A leucine on a strand of the target lies at the center of this site, with binder side chains gathered around it and a hydrogen bond reaching its backbone. The target is the ethanolamine utilization protein EutN from Planctomycetota, and the binder is a 69-residue minibinder.

Target sequence: MQSALVIGNATATVKHPSLDGWRLIVLQPLDIRDEADGFPVLAIDQLGAGKGDRIFFTSDGKYIRDMTGRDDCPIRFAVQGMIDQ

Starting binder: DYYMEFYTEAELAAMSLNEIWDVFQASIWYPYEAENGGDVSEEQIDNYDLILKALQEKFGPFEIDFDAQ

Predicted complex (target, then binder):
């Protein structure tokens, strides 16, 4: 579980079946000091996070399979919660 | 150093969806740096465009927007 800043979104007009009903956002992962930690990643979002929001996310494949109900989703990350400042 | 491997169109076409997704996710850095005024070569952007095209063939129309609100 790691925090990130939402820096954008991704739009799929005709989606792969594994993404039907899901929103994709672009995250800048942050380290413990809230500084950029590596390069941006794509994550599934259920919470309606927007650019500028602080969130925490997971790379846990089980979490994503439980969330999507599928084992064929290529996405590696998912938003787990929002962080109030 | 932020070098990533460049891929040919043939290599990309041979990838599974999971493989192309991982390659695509690692390539997002190029347009992001370009958006933020970083030095990004024409070759890097061209390869990002090839990777995106290959993803779209397996995934459907897809775009990233760094200015969305």
């Amino acid at each position: 579980m790691q925090s990130a800043l939402v820096i954008g979104n991704a739009t799929a007009t005709v989606k792969h079946p594994s993404l039907d009903g899901w929103r994709l956002i672009v995250l800048q992962p942050l380290d413990i000091r809230d500084e950029a930690d590596g390069f941006p990643v794509l994550a599934i979002d259920q919470l309606g996070a927007g650019k500028g929001d602080r969130i925490f996310f997971t790379s846990d494949g089980k979490y994503i399979r439980d969330m999507t109900g599928r084992d064929d989703c290529p996405i590696r990350f998912a938003v787990q919660g929002m962080i109030d400042q | 150093d932020y070098y990533m491997e460049f891929y040919t169109e043939a290599e990309l076409a041979a990838m599974s969806l999971n493989e192309i997704w991982d390659v695509f996710q690692a390539s997002i850095w190029y347009p992001y740096e370009a958006e933020n005024g970083g030095d990004v070569s024409e070759e890097q952007i061209d390869n990002y465009d090839l990777i995106l095209k290959a993803l779209q063939e397996k995934f459907g129309p897809f775009e990233i927007d760094f200015d969305a609100q």

That leucine is Leu42. The binder's second helix meets it through Trp21, Phe24, Gln25 and Ile28, while binder residues 61 to 65 pair with the target's backbone from Asn9 to Thr13. All structures and all gains or losses in binding are computed, with no measurement to confirm them. Each trial alters the incumbent, the best binder so far.

## Trial 1: Q25D

Binder Gln25 rests against target Val41 and Phe77 and hydrogen bonds to the Leu42 backbone. What does Q25D do?

Predicted affinity is lower. Aspartate keeps the hydrogen bond but loses both packing contacts, and binder Ile28 leaves target Leu42. The side chain is probably too short to fill this space.

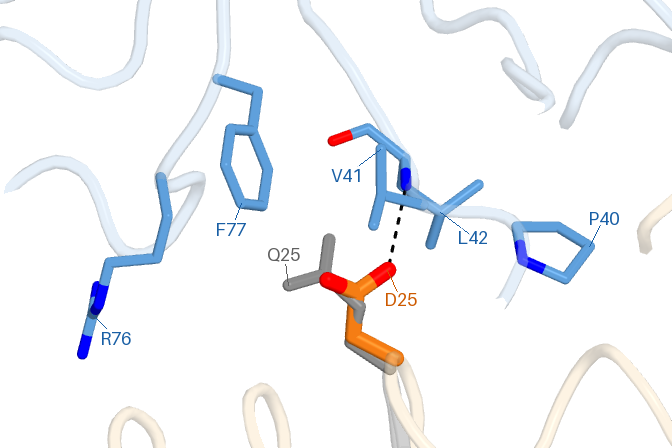
Q25D near target Val41, Leu42 and Phe77, with the old side chain gray, the new one orange and target residues blue. In every panel, a dashed line is a polar contact in that particular model; the discussion ignores those that don't recur across predictions.

## Trial 2: L17Y, Q25M, F66L, D67P

Binder Leu17 touches target Pro74, and binder Gln25 bonds to target Leu42. In the binder's tail, Phe66 contacts target Ile7 and Lys51, and Asp67 forms a salt bridge with that lysine. How do L17Y, Q25M, F66L and D67P fare together?

The set is inferior by the score and is dropped. The binder cannot be placed reliably, so contacts offer no explanation, although methionine cannot reproduce glutamine's hydrogen bond and proline cannot form a salt bridge.

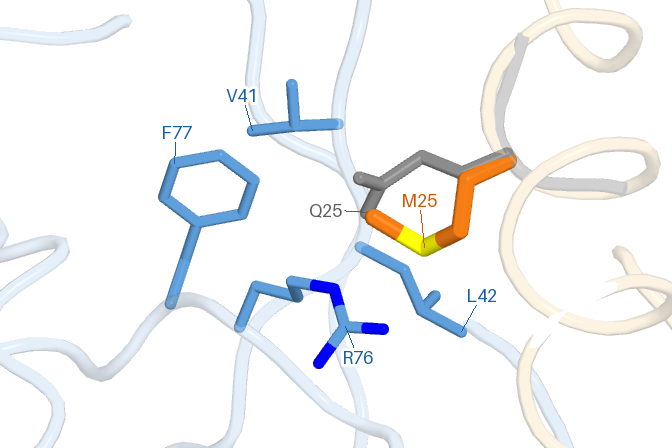
Q25M beside target Val41, Leu42 and Phe77.

## Trial 3: N18I, Q25M, I64Y, D65I

Binder Asn18 grazes the target's Pro74 loop, while on the binder's strand Ile64 lies near target Ala10 and Val26, and Asp65 shares a backbone hydrogen bond with target Asn9. What happens when N18I, I64Y and D65I accompany Q25M?

The combination is predicted to be severely damaging. Again the modelled complex is too uncertain to interpret. Both discarded sets contain Q25M, but neither isolates it.

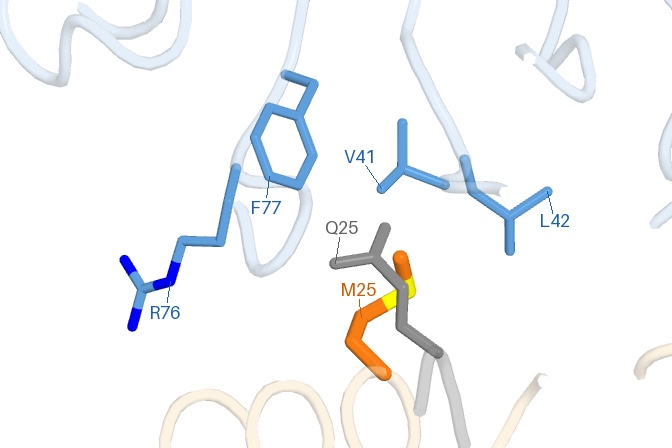
Q25M with target Val41, Leu42, Arg76 and Phe77.

## Trial 4: W21M

Binder Trp21 spans target Leu42, Pro74 and Ile75. What follows from W21M?

The replacement is predicted to be tolerated, without displacing the incumbent. Methionine keeps Pro74 and Ile75 but gives up Leu42, which binder Gln25 now packs against. Neighboring contacts rearrange and may compensate for the smaller side chain.

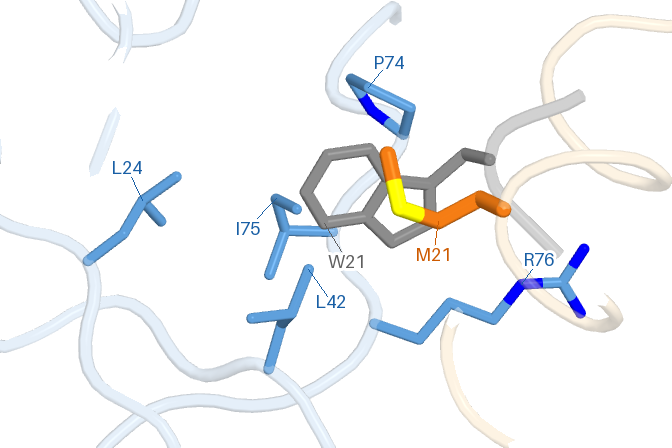
W21M among target Leu42, Pro74 and Ile75.

## Trial 5: N18S

Binder Asn18 only brushes target Cys73, Pro74 and Arg76. How does N18S compare?

Predicted affinity is about the same, and asparagine stays. Serine still skims Pro74 and Arg76, suggesting that neither small polar residue contributes much.

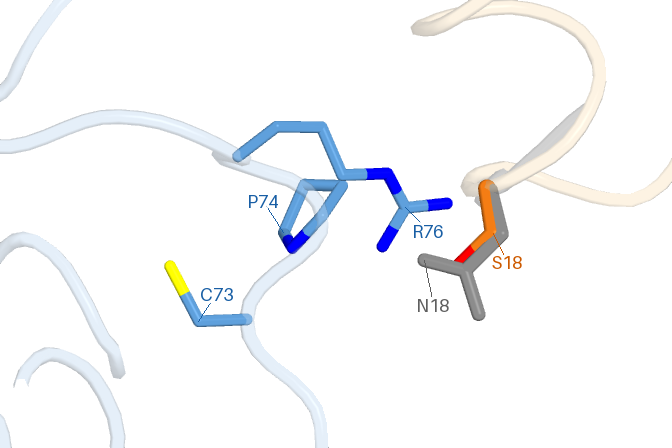
N18S near target Cys73, Pro74 and Arg76.

## Trial 6: L17I

Binder Leu17 leans on target Pro74. What is the effect of its isomer, in L17I?

It is predicted to strengthen binding, and this design becomes the incumbent. Isoleucine retains Pro74 and adds target His16, while binder Trp21 gains target Leu19. Branching nearer the backbone may improve the local fit.

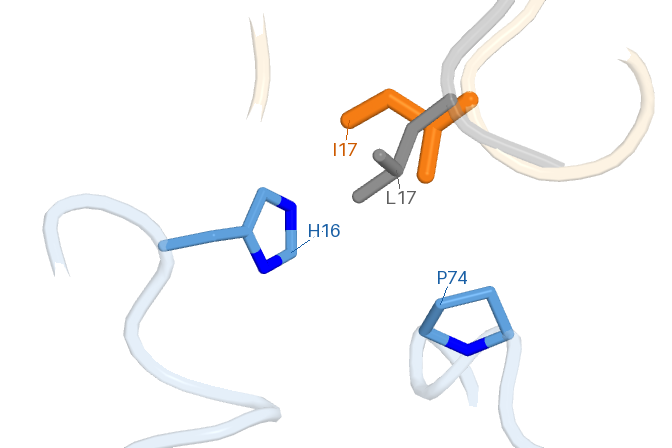
L17I with target His16 and Pro74.

## Trial 7: Q25D with Ile17

Binder Gln25 still contacts target Val41, Phe77 and the Leu42 backbone. What does Q25D do in this background?

Predicted affinity is far lower. The binder shifts, and aspartate forms a salt bridge with target Arg76, keeping Phe77 but losing Val41 and the hydrogen bond. Binder Trp21 also leaves target Leu19 and Leu42. The new charge pair apparently cannot repay the disrupted packing.

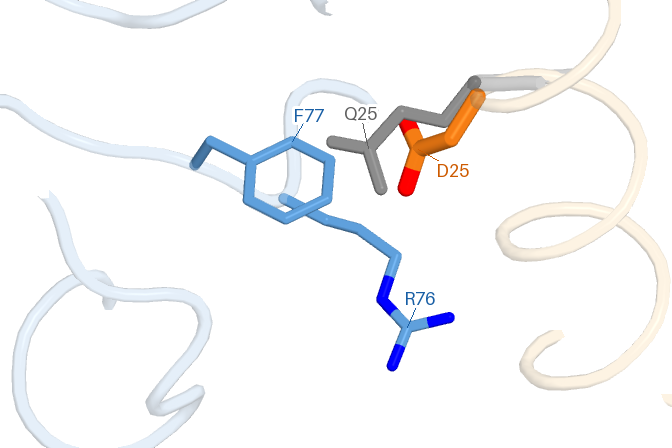
Q25D near target Arg76 and Phe77, with the old binder laid onto the new pose.

## Trial 8: F59D

Phe59, on the binder's third helix, covers target His16, Leu19 and Pro74 and shares a backbone hydrogen bond with Lys15. How does F59D fare?

It is computed to be unfavorable. Aspartate makes additional hydrogen bonds to the target backbone at Lys15 and His16 and touches Val14, but abandons Leu19 and Pro74. Covering this nonpolar patch seems worth more than the added polar contacts.

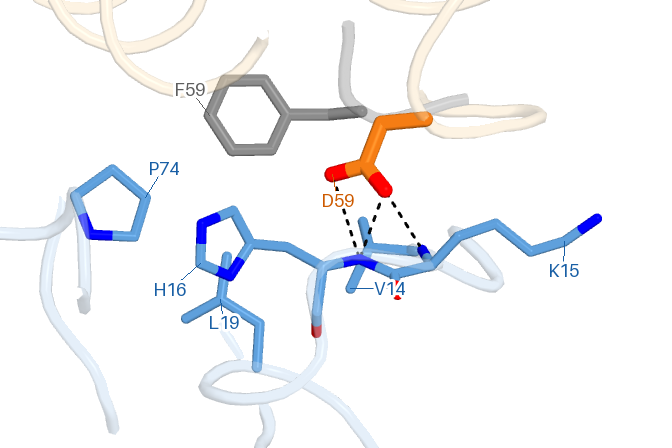
F59D beside target Lys15, His16, Leu19 and Pro74.

## Trial 9: N18F

Binder Asn18 remains at the fringe of target Cys73, Pro74 and Arg76. What comes of N18F?

Predicted affinity is higher, and Phe18 joins Ile17 in the incumbent. The ring lies against target Asp72 and Pro74, while other contacts shift, with binder Ile28 gaining target Val26 and binder Ile17 losing Pro74. Since serine made little difference, the likely benefit is a larger nonpolar surface that reaches the loop.

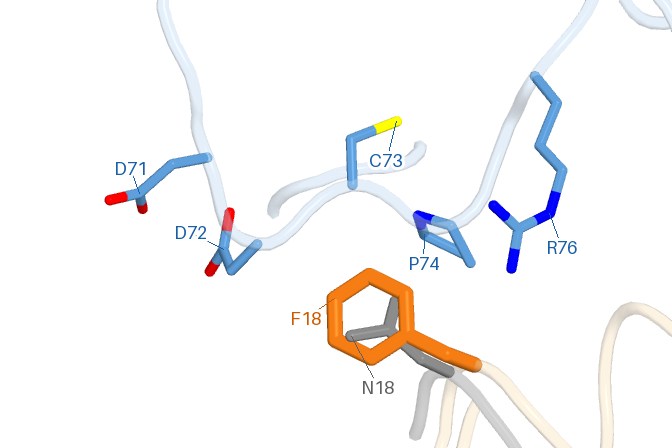
N18F near target Asp72, Cys73 and Pro74.

## Trial 10: Y2K, M4Q, A26F, F59Y

Binder Tyr2, Met4 and Ala26 all touch target Phe39, and the tyrosine also bonds to the target's Gly38 backbone. Binder Phe59 sits on target His16, Leu19 and Pro74. What do Y2K, M4Q, A26F and F59Y do together?

They are predicted to weaken binding greatly. Binder Lys2 and Gln4 make no lasting contact, whereas Phe26 and Tyr59 keep their predecessors' partners. Uncovering part of Phe39 is a plausible cause, but added bulk at 26 or the hydroxyl at 59 could also matter.

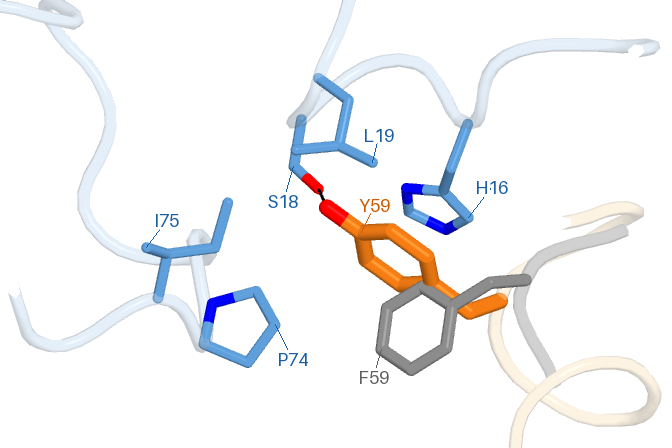
F59Y among target His16, Leu19 and Pro74.

## Trial 11: Y3K

Tyr3, in the binder's opening loop, makes only glancing contact with target Phe39. What about Y3K?

The design is inferior by the score. Lysine finds no stable partner on the target. An aromatic neighbor may suit Phe39, but so slight a contact does not fully explain the result.

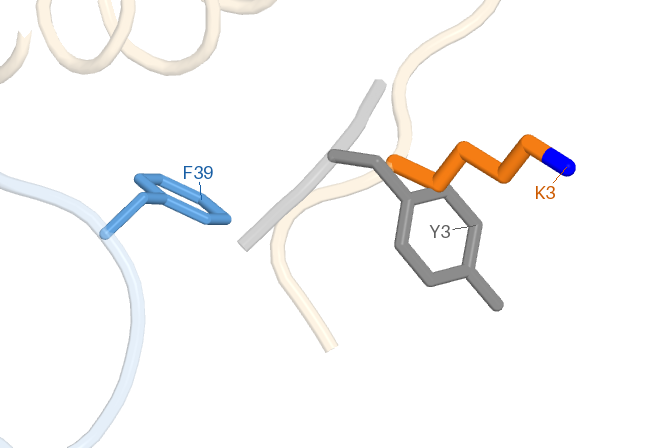
Y3K near target Phe39.

## Trial 12: Q25E, W29Y, Y30F, E63K

On the binder, Gln25 meets target Val41 and Leu42, Trp29 covers target Phe39 and Pro40, Tyr30 has no consistent target partner, and Glu63 pairs with the backbone of target Thr11. How do Q25E, W29Y, Y30F and E63K perform?

The set is computed to be favorable, and all four enter the incumbent. Glu25 keeps Val41 and the hydrogen bond to Leu42, trading packing on that leucine for target Phe77. Tyr29 preserves tryptophan's contacts, Phe30 stays off the interface, and Lys63 adds packing on Thr11. No single replacement can take the credit, but glutamate's acceptance suggests that aspartate's problem is reach more than charge.

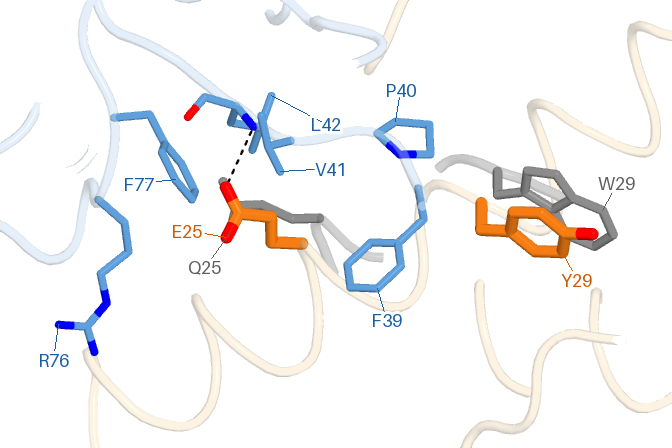
Q25E and W29Y with target Phe39, Pro40, Val41, Leu42 and Phe77.

## Trial 13: I28K

Binder Ile28 presses against target Leu42. What results from I28K?

It is predicted to be highly damaging. Lysine touches target Phe39, Val41 and Leu42 and bonds to the Pro40 backbone, yet binder Phe24 loses Leu42 and binder Glu25 loses Val41. Placing a charge among nonpolar residues probably costs more than the new contacts return.

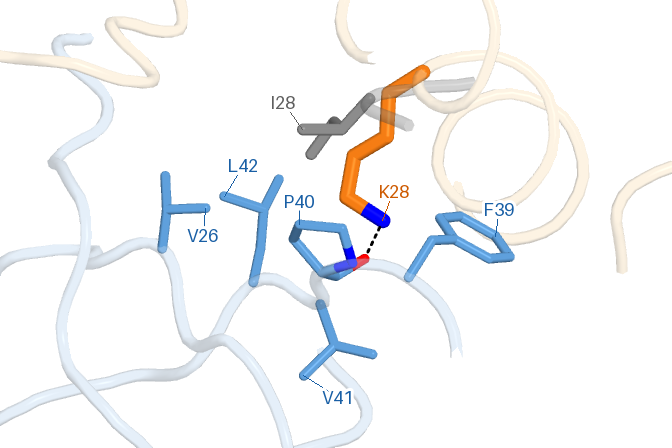
I28K among target Phe39, Pro40, Val41 and Leu42.

## Trial 14: K58L

Lys58, on the binder's third helix, scarcely reaches target His16. What does K58L change?

The design is level by the score, so lysine remains. Leucine is just as marginal a partner for His16, probably too distant for its hydrophobicity to count.

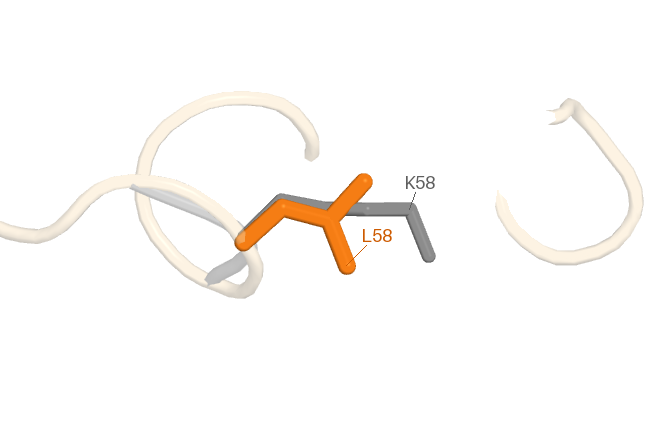
K58L, with no target residue close enough to draw.

## Trial 15: I17V

Binder Ile17 now only skirts target His16, Asp72 and Pro74. How does I17V compare?

It is predicted to be tolerated, and the incumbent stands. Valine grazes Pro74, and binder Phe18 gains target Cys73. Valine shares isoleucine's branching, which may matter more here than length.

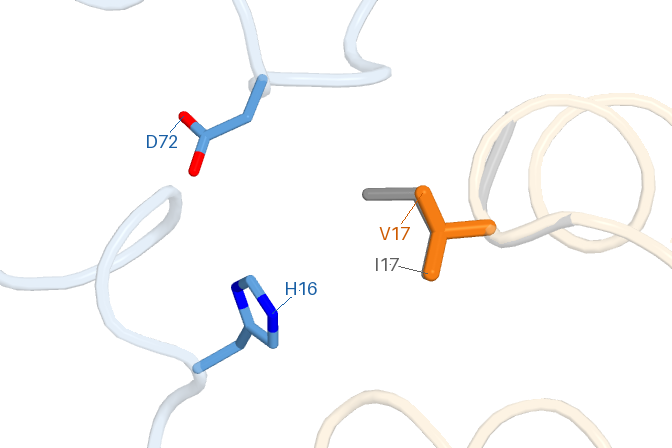
I17V near target His16 and Asp72.

## Trial 16: D1G, I17L, E25Q, K63E

On the binder, Asp1 has no regular target contact, Ile17 lies loosely by target His16, Glu25 engages target Val41, Leu42 and Phe77, and Lys63 rests on target Thr11. What happens with D1G and the reversions I17L, E25Q and K63E?

Predicted affinity is lower, and the set is discarded. Gly1 stays free, Leu17 touches His16, and Gln25 matches glutamate's contacts. Glu63 keeps its backbone bond but loses the Thr11 packing, and binder Tyr29 leaves target Phe39. These losses may contribute, as may undoing L17I, but the effects cannot be separated.

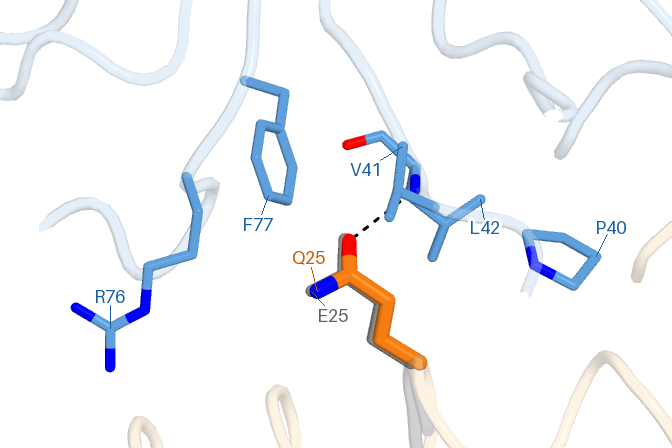
E25Q beside target Val41, Leu42 and Phe77.

## What this target wants

The best design comes from trial 12 and carries L17I, N18F, Q25E, W29Y, Y30F and E63K. It is far superior to the start by the score, and its interface is predicted with confidence.

Final binder: DYYMEFYTEAELAAMSIFEIWDVFEASIYFPYEAENGGDVSEEQIDNYDLILKALQEKFGPFKIDFDAQ

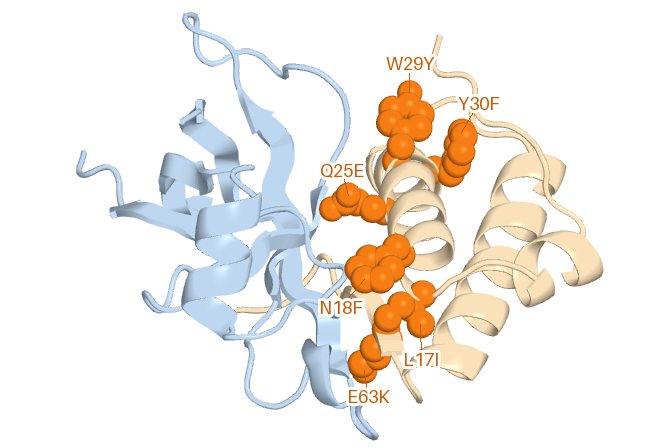
The final complex, with the target pale blue, the binder pale orange and side chains that differ from the start as orange spheres.

The predictions favor a nonpolar helix face around target Leu42, formed by binder Trp21, Phe24 and Ile28, with methionine tolerated at 21. Binder position 25 suits glutamate or glutamine, long enough to pack while bonding to the target backbone. They also favor isoleucine or valine at 17, phenylalanine at 18 against target Pro74, and phenylalanine at 59 over target His16 and Leu19.

The best model keeps aromatics at binder positions 2, 3, 29 and 32 near target Phe39 and Pro40. It also retains the strand pairing and the salt bridges from binder Asp22 and Asp67 to target Arg76 and Lys51, though most of these features are not tested alone. The predictions argue against aspartate at 25 or 59 and lysine at 3 or 28, and more broadly against trading nonpolar packing for extra polar contacts.